Substitutions in a minibinder against a DUF1573 domain-containing protein

The target is a DUF1573 domain-containing protein from Bacteroidota: MKKILFVCLAAGLFACGTNDKKVSNADGMTAEEKSKAVIDTANFTTIQWLDSTNSMLGNIKEGQVVEVTYRFRNSGTKNLIFASVSASCGCTVPEKPEKPYAPGEEGVIKAKFDSKGRPHGEAQKMVYVQANTNPSMTTLSFKVNITE

The starting design is a minibinder of 94 residues: ENFYEKLAKKFGADGKAKVTLKETPDEVEIVLKQGDKTLNIFIDKDDNSMVFQYQGKEGIDSIELPPPPPDFTEEDMEKQIRDVAKKYGIELSN

The two are predicted to dock like this:
């Protein structure tokens, strides 16, 4: 017999939880606040890339969707904030990290590449990252050979 | 004299904006600099999608435009670039 967590109406008590302040600390910045924070030199930190910033994907068959990853560590002394992660083509959909990264914290920049309908042969695609670093823009890339 | 070379010369003709152009087989990069403002423009040669990345005193911003329809012209592309530059207050030569 499935008991609907009728006691989970007590979960409506989450609304009376006064300890939600910890949750908001990790992502309490608006896009505007992030935009302004990343140009303030007092907030600058550094990125250590744990993977090559020039990824070689090799051969893929047209129609495949592949994921490219770029692991990183905040190697500086301030929180690392990503204002934007953009791709060079409509075939590439990046995932922007949604939270700040504390000093020493690790994360990953991900992008999905959809090869459906793309020209066969070699291609190089770019992922552009804006963050509170100097310089603020970092270019990531991947190279792929699209086959039949 | 390809379209992007003509466009870069046109944009910088009055000297108010510094314009650089870099082409590879896969993309076009146009960089517009004026005062403390920088606008990087990346155009995918396969599908003509565009990424704009802006930096100025007020902050940074980015705009992604999806692949345009097949009847998209060079005039349409110039207009898109001029509209984005105008959004950030970058003055380009006509």
């Amino acid at each position: 017999m499935k008991k609907i967590l009728f006691v989970c109406l007590a979960a409506g008590l989450f609304a009376c939880g006064t300890n939600d302040k910890k949750v908001s600390n990790a992502d309490g910045m608006t896009a505007e606040e992030k935009s302004k924070a990343v140009i303030d030199t007092a907030n600058f930190t550094t990125i250590q890339w744990l993977d090559s910033t020039n990824s070689m994907l090799g051969n893929i068959k047209e129609g495949q969707v592949v994921e490219v990853t770029y692991r990183f560590r905040n190697s500086g002394t301030k929180n690392l904030i990503f204002a934007s992660v953009s791709a060079s083509c409509g075939c590439t959909v990046p995932e922007k990290p949604e939270k700040p990264y504390a000093p020493g914290e690790e994360g990953v920049i991900k992008a999905k590449f959809d090869s459906k309908g793309r020209p066969h042969g070699e291609a190089q695609k770019m992922v552009y990252v804006q963050a509170n670093t100097n310089p603020s823009m970092t270019t990531l890339s991947f190279k792929v050979n699209i086959t039949e | 004299e390809n379209f992007y070379e003509k466009l870069a010369k046109k944009f910088g003709a009055d000297g108010k904006a510094k314009v650089t152009l870099k082409e590879t087989p896969d993309e076009v990069e146009i960089v517009l600099k004026q005062g403390d403002k920088t606008l990087n423009i990346f155009i995918d040669k396969d599908d003509n999608s565009m990424v704009f990345q802006y930096q100025g005193k007020e902050g940074i911003d980015s705009i992604e435009l999806p692949p345009p329809p097949p009847d998209f012209t060079e005039e349409d592309m110039e207009k898109q670039i001029r509209d984005v530059a105008k959004k950030y207050g970058i003055e380009l030569s006509n």

The site centres on target strands bearing S84, S86, K125, Y128 and Q130, with M137 on a loop nearby. It extends to the S88 to C91 loop, to R118 and P119, and to a helix carrying S35, V38 and I39. The binder meets this surface with its own strands and loops.

All structures and binding outcomes here are computed predictions, not laboratory measurements. Each mutant is made from, and compared with, the working design, meaning the best binder so far.

The first mutant combines D26E and E27D. Binder D26, in a loop, rests against target A123 and Q124, while E27, on strand 2, hydrogen-bonds to target Y128. Predicted affinity is severely compromised, and the binder can no longer be placed reliably. Both charges are preserved, so side-chain length probably matters, though neither substitution can be blamed alone.

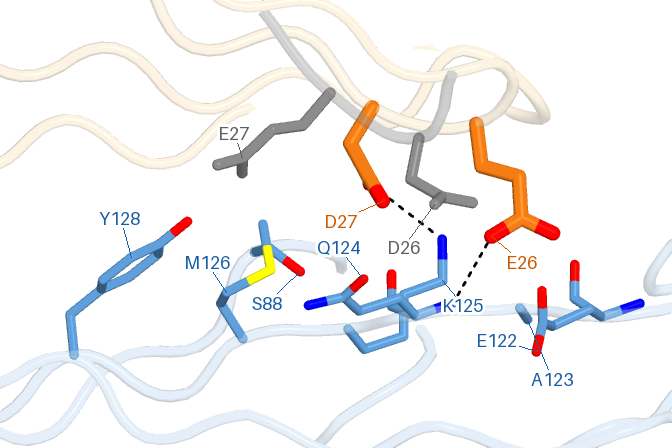
D26E and E27D near target A123, Q124, K125 and Y128, with old side chains gray, new ones orange and target residues blue. These views use one predicted model apiece and draw its polar contacts as dashes; the description keeps to bonds found in a majority of the models.

K57F alters a binder loop residue that only grazes target I39. The modelled complex seems more loosely bound. The ring makes no more of I39 than the lysine does, and binder S49 loses its hydrogen bond to the target G90 backbone. A hydrophobic group probably finds too little to bury itself against here.

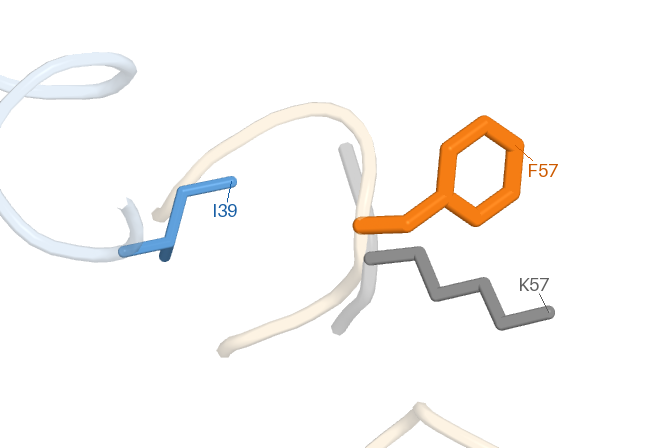
K57F beside target I39.

D44R reverses a charge on binder strand 3, where the aspartate lies against target C89 and forms a salt bridge with target K125. Predicted affinity stands far below that of the working design, and no dependable arrangement of the complex emerges. A long, positive side chain would plausibly both crowd the site and repel K125.

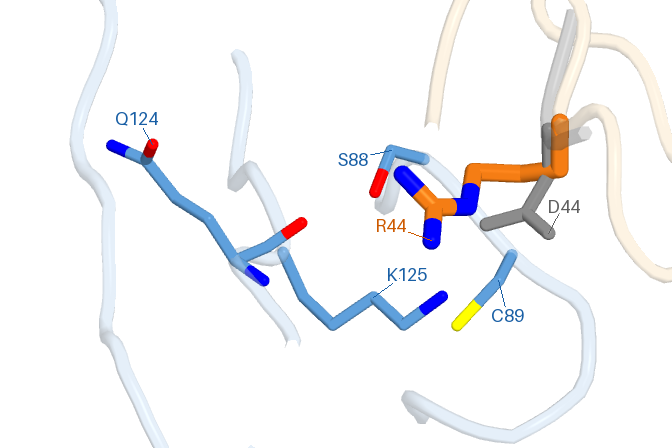
D44R laid onto the earlier design's pose, with target S88, C89, Q124 and K125.

D47L replaces a binder loop aspartate that hydrogen-bonds to the target G90 backbone and pairs with target R118. Predicted affinity is essentially unaltered, and the substitution is not kept. Leucine only brushes target C89 and R118. Among other shifts, binder E27 leaves target Y128 for S88 and K125, which may offset the loss.

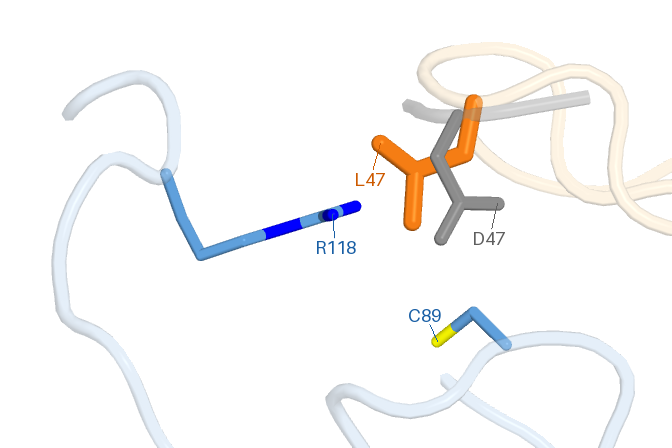
D47L near target C89 and R118, with the old binder laid onto the new pose.

G59L adds a side chain on binder strand 5, where glycine has marginal contact with target S35 and I39. The computed complex seems less tightly held. Leucine merely skims I39, while binder I60 gains target I39 and loses A83. The added bulk may displace the strand without adding useful packing of its own.

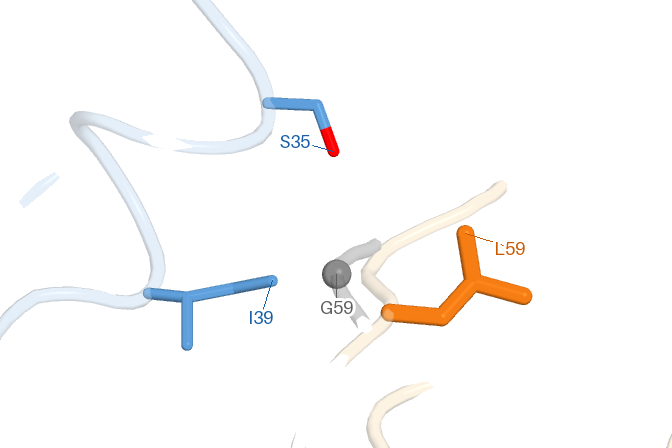
G59L with target S35 and I39.

Y54Q changes a residue on binder strand 4 whose backbone hydrogen-bonds to target Q130. Expected affinity falls below that of the working design. The glutamine has no lasting contact with the target, and binder Q53 parts from target Y128. Since the lost bond comes from the backbone, the tyrosine probably helps by holding its strand in position.

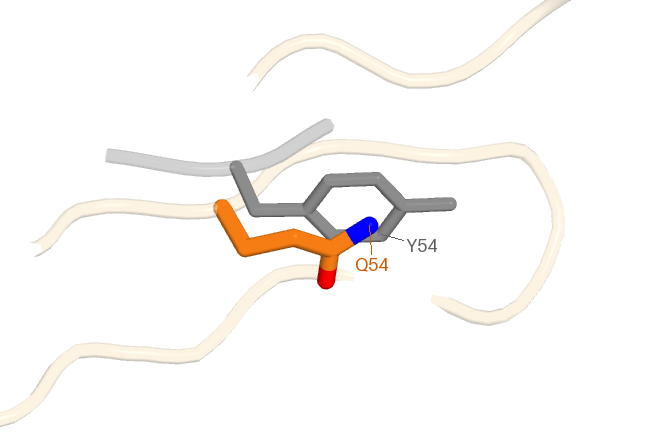
Y54Q, with no target residue close enough to be drawn.

F42W enlarges a ring on binder strand 3 that sits against target Y128 and M137. Predicted affinity is badly compromised. Tryptophan keeps both partners and even hydrogen-bonds to Y128, but binder Q53 loses target Y128 and binder Y54 loses its bond to target Q130. The larger ring appears to disturb the neighbouring strand, so an extra hydrogen bond need not mean a better interface.

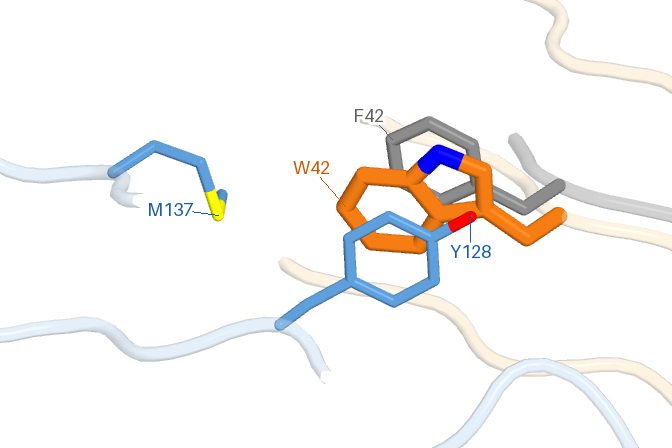
F42W against target Y128 and M137.

The next mutant pairs E58D with I60A. Binder E58, in a loop, lightly touches target K36 and I39. Binder I60, on strand 5, contacts target S35, V38, A83 and Q130, and its backbone hydrogen-bonds to S35. The modelled complex seems more tightly bound, and this becomes the working design. Alanine retains V38 and adds a backbone-to-backbone bond with S35, while binder S49 and Q53 gain hydrogen bonds to the target S88 backbone and S84, respectively. A smaller side chain may let the strand settle against the helix, but the two substitutions cannot be credited separately.

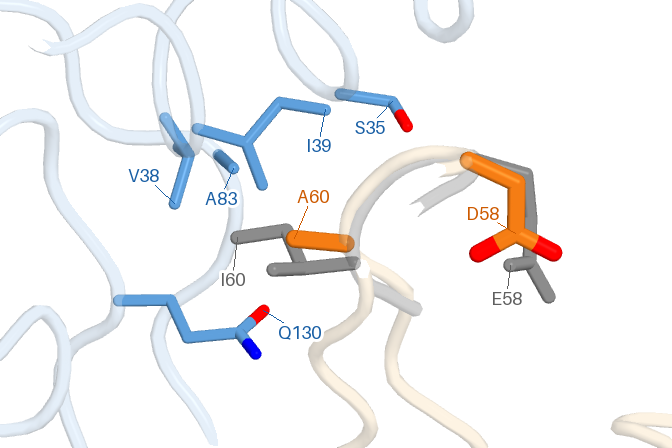
I60A and E58D with target S35, V38, I39, A83 and Q130.

D44S removes the binder charge that pairs with target K125, at a position now touching both target S88 and C89. Computed affinity stands below that of the working design. Serine keeps only C89, and binder S49 and P67 lose their contacts with target G90. The missing salt bridge is a likely cause.

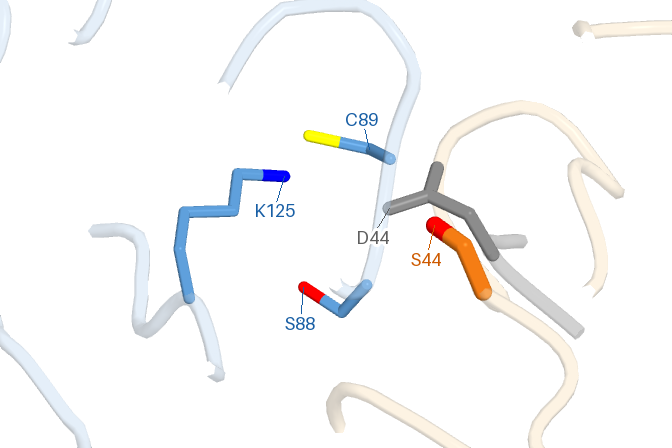
D44S with target S88, C89 and K125.

S62N lengthens a residue on binder strand 5 that hydrogen-bonds to target S86 in the working design. Predicted affinity is compromised. Asparagine preserves that bond and reaches target S84, but binder S49 loses its bond to target S88, and binder Q53 comes away from target M137. Making room for the amide may cost more than it gains.

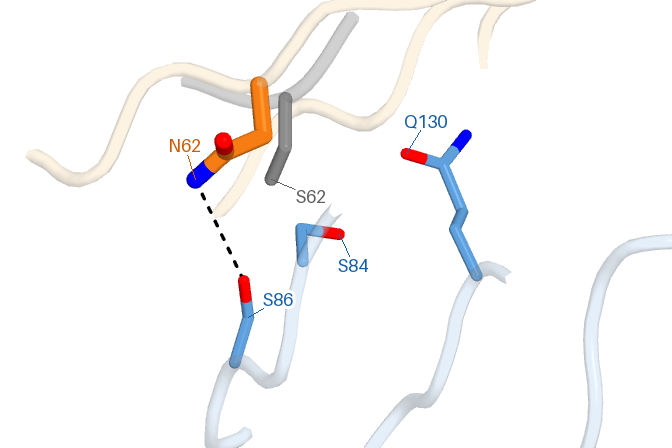
S62N near target S84, S86 and Q130.

D47H returns to the binder aspartate that engages target G90 and R118. The complex is predicted to be more loosely bound. Histidine keeps only a glancing contact with R118, while binder D46 switches from target K125 to R118 and binder S49 lets go of G90. Because leucine is tolerated here in the starting design, the cost may lie in how the neighbours rearrange more than in the lost charge.

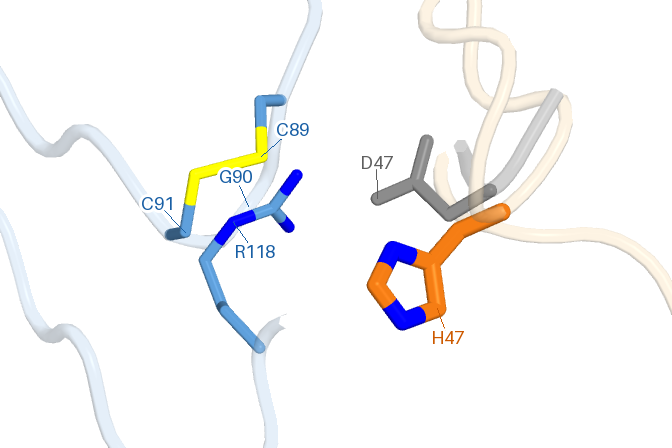
D47H with target C89, G90, C91 and R118.

D44W puts a large ring in place of the binder aspartate beside target S88, C89 and K125. Expected affinity drops far below that of the working design, with no trustworthy placement of the binder. Together with serine and arginine, this suggests that losing the acid is costly and adding bulk as well is much more so.

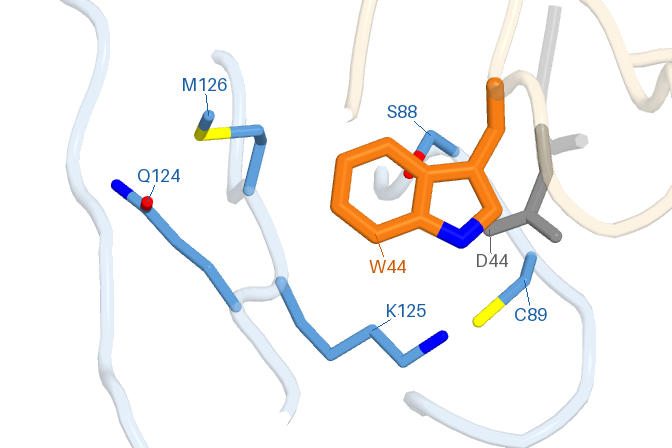
D44W among target S88, C89, Q124, K125 and M126.

S49E changes a serine on binder strand 4 that touches target C89 and hydrogen-bonds to the backbone of target S88 and G90. Predicted affinity is reduced. Glutamate holds only the G90 bond, and binder D47 loses its own bond to G90. A short hydroxyl probably fits this loop better than a long, charged side chain.

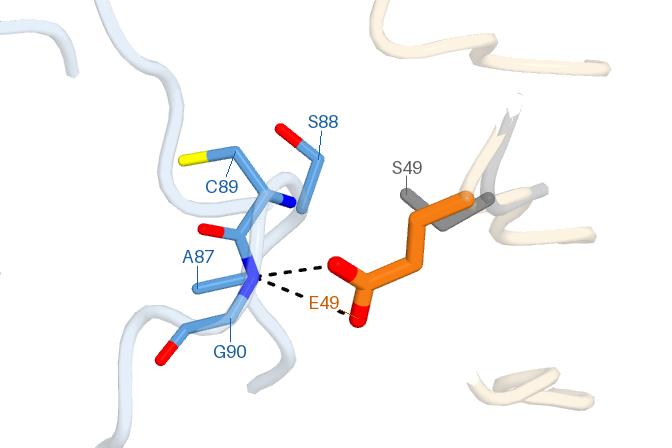
S49E beside target A87, S88, C89 and G90.

F42L removes the binder's aromatic ring from its seat on target Y128 and M137. The modelled complex seems far more loosely bound. Leucine contacts target S88, M126 and Y128 but not M137, and binder D46 and D47 lose their links to target K125 and G90, respectively. Given the tryptophan result, the site appears to need phenylalanine's size and shape, beyond simple hydrophobicity.

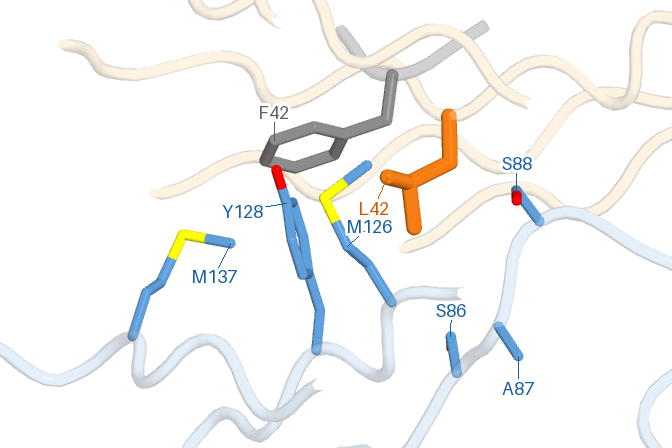
F42L with target S88, M126, Y128 and M137.

D58F replaces a binder loop aspartate at the fringe of target S35, K36 and I39. Predicted affinity stands about level with that of the working design, so aspartate stays. The ring only grazes K36 and I39, suggesting that this side chain contributes little to the interface.

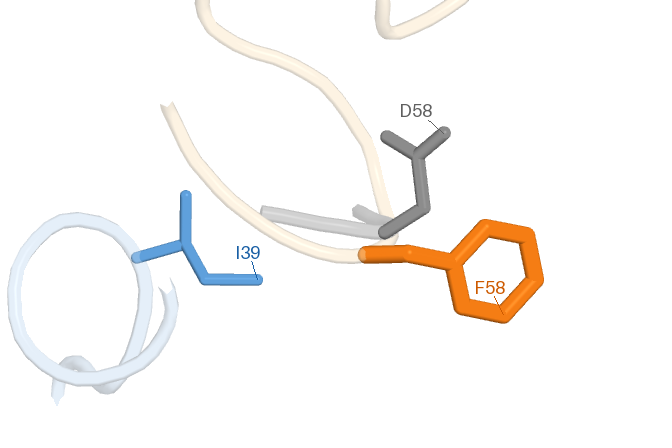
D58F beside target I39.

E27N shortens and neutralises the residue on binder strand 2 that hydrogen-bonds to target Y128. Predicted affinity is improved, and the substitution is carried forward. Asparagine instead bonds to the target Q124 backbone and lies against target M126. Binder D46 gains a salt bridge with target R118 and binder V51 meets Y128, although binder S49 loses its bond to target G90. The amide can donate a hydrogen bond, as a charged carboxylate cannot, which may be why it suits this stretch of backbone.

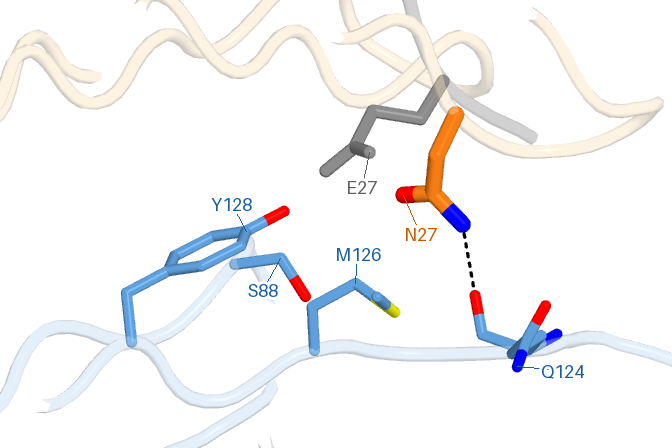
E27N with target S88, Q124, M126 and Y128.

Q53I replaces a glutamine on binder strand 4 that now hydrogen-bonds to target S84 and touches target M137. The computed complex seems more tightly bound, and the substitution is kept. Isoleucine gives up the hydrogen bond and nestles against target Y128, Q130 and M137. Its branched, nonpolar side chain suits a strand and probably covers this largely hydrophobic patch better.

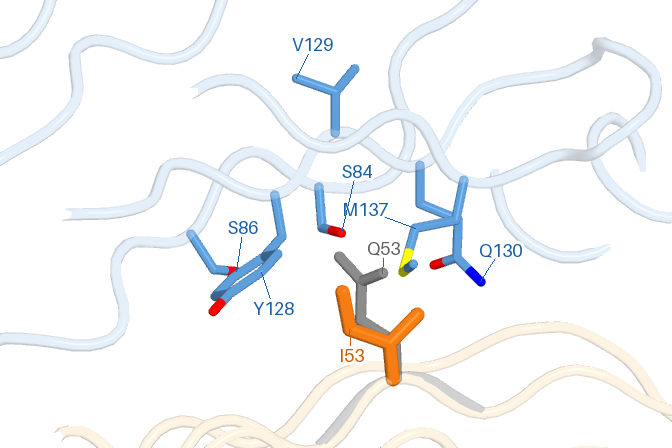
Q53I with target S84, Y128, Q130 and M137.

The best design overall carries E27N, Q53I, E58D and I60A, and is predicted to bind far better than the start: ENFYEKLAKKFGADGKAKVTLKETPDNVEIVLKQGDKTLNIFIDKDDNSMVFIYQGKDGADSIELPPPPPDFTEEDMEKQIRDVAKKYGIELSN

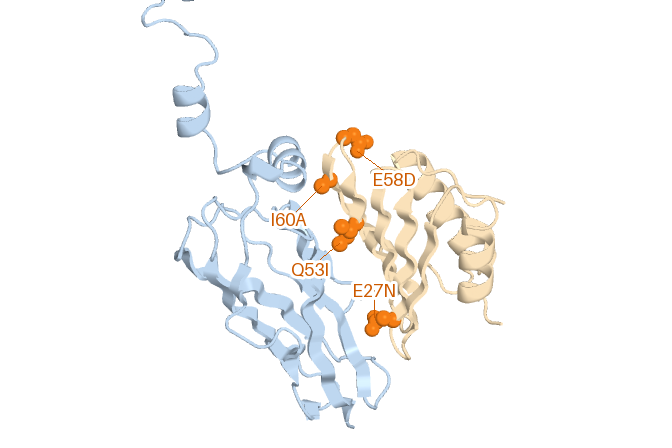
The final complex, with the target pale blue, the binder pale orange and side chains that differ from the start as orange spheres.

For this target, the predictions favor a closely fitted hydrophobic centre, with binder F42 and I53 on target Y128 and M137, and binder Y54 retained for its backbone bond to target Q130. They favor a short acid at binder position 44 facing target K125, accompanied in the final model by binder D46, which pairs with both K125 and R118 of the target. Where target backbone is available, small polar side chains fare best: binder N27 at target Q124, and binder S49 at target S88. Strand 5 does well with compact residues, namely G59, S62 and A60, the alanine tested only alongside D58.

The same predictions argue against resizing binder F42, placing bulk or positive charge at position 44, lengthening the serines at 49 and 62, putting histidine at 47, or combining D26E with E27D. Large hydrophobic residues at binder positions 57 to 59 hardly reach the target helix and bring no predicted gain.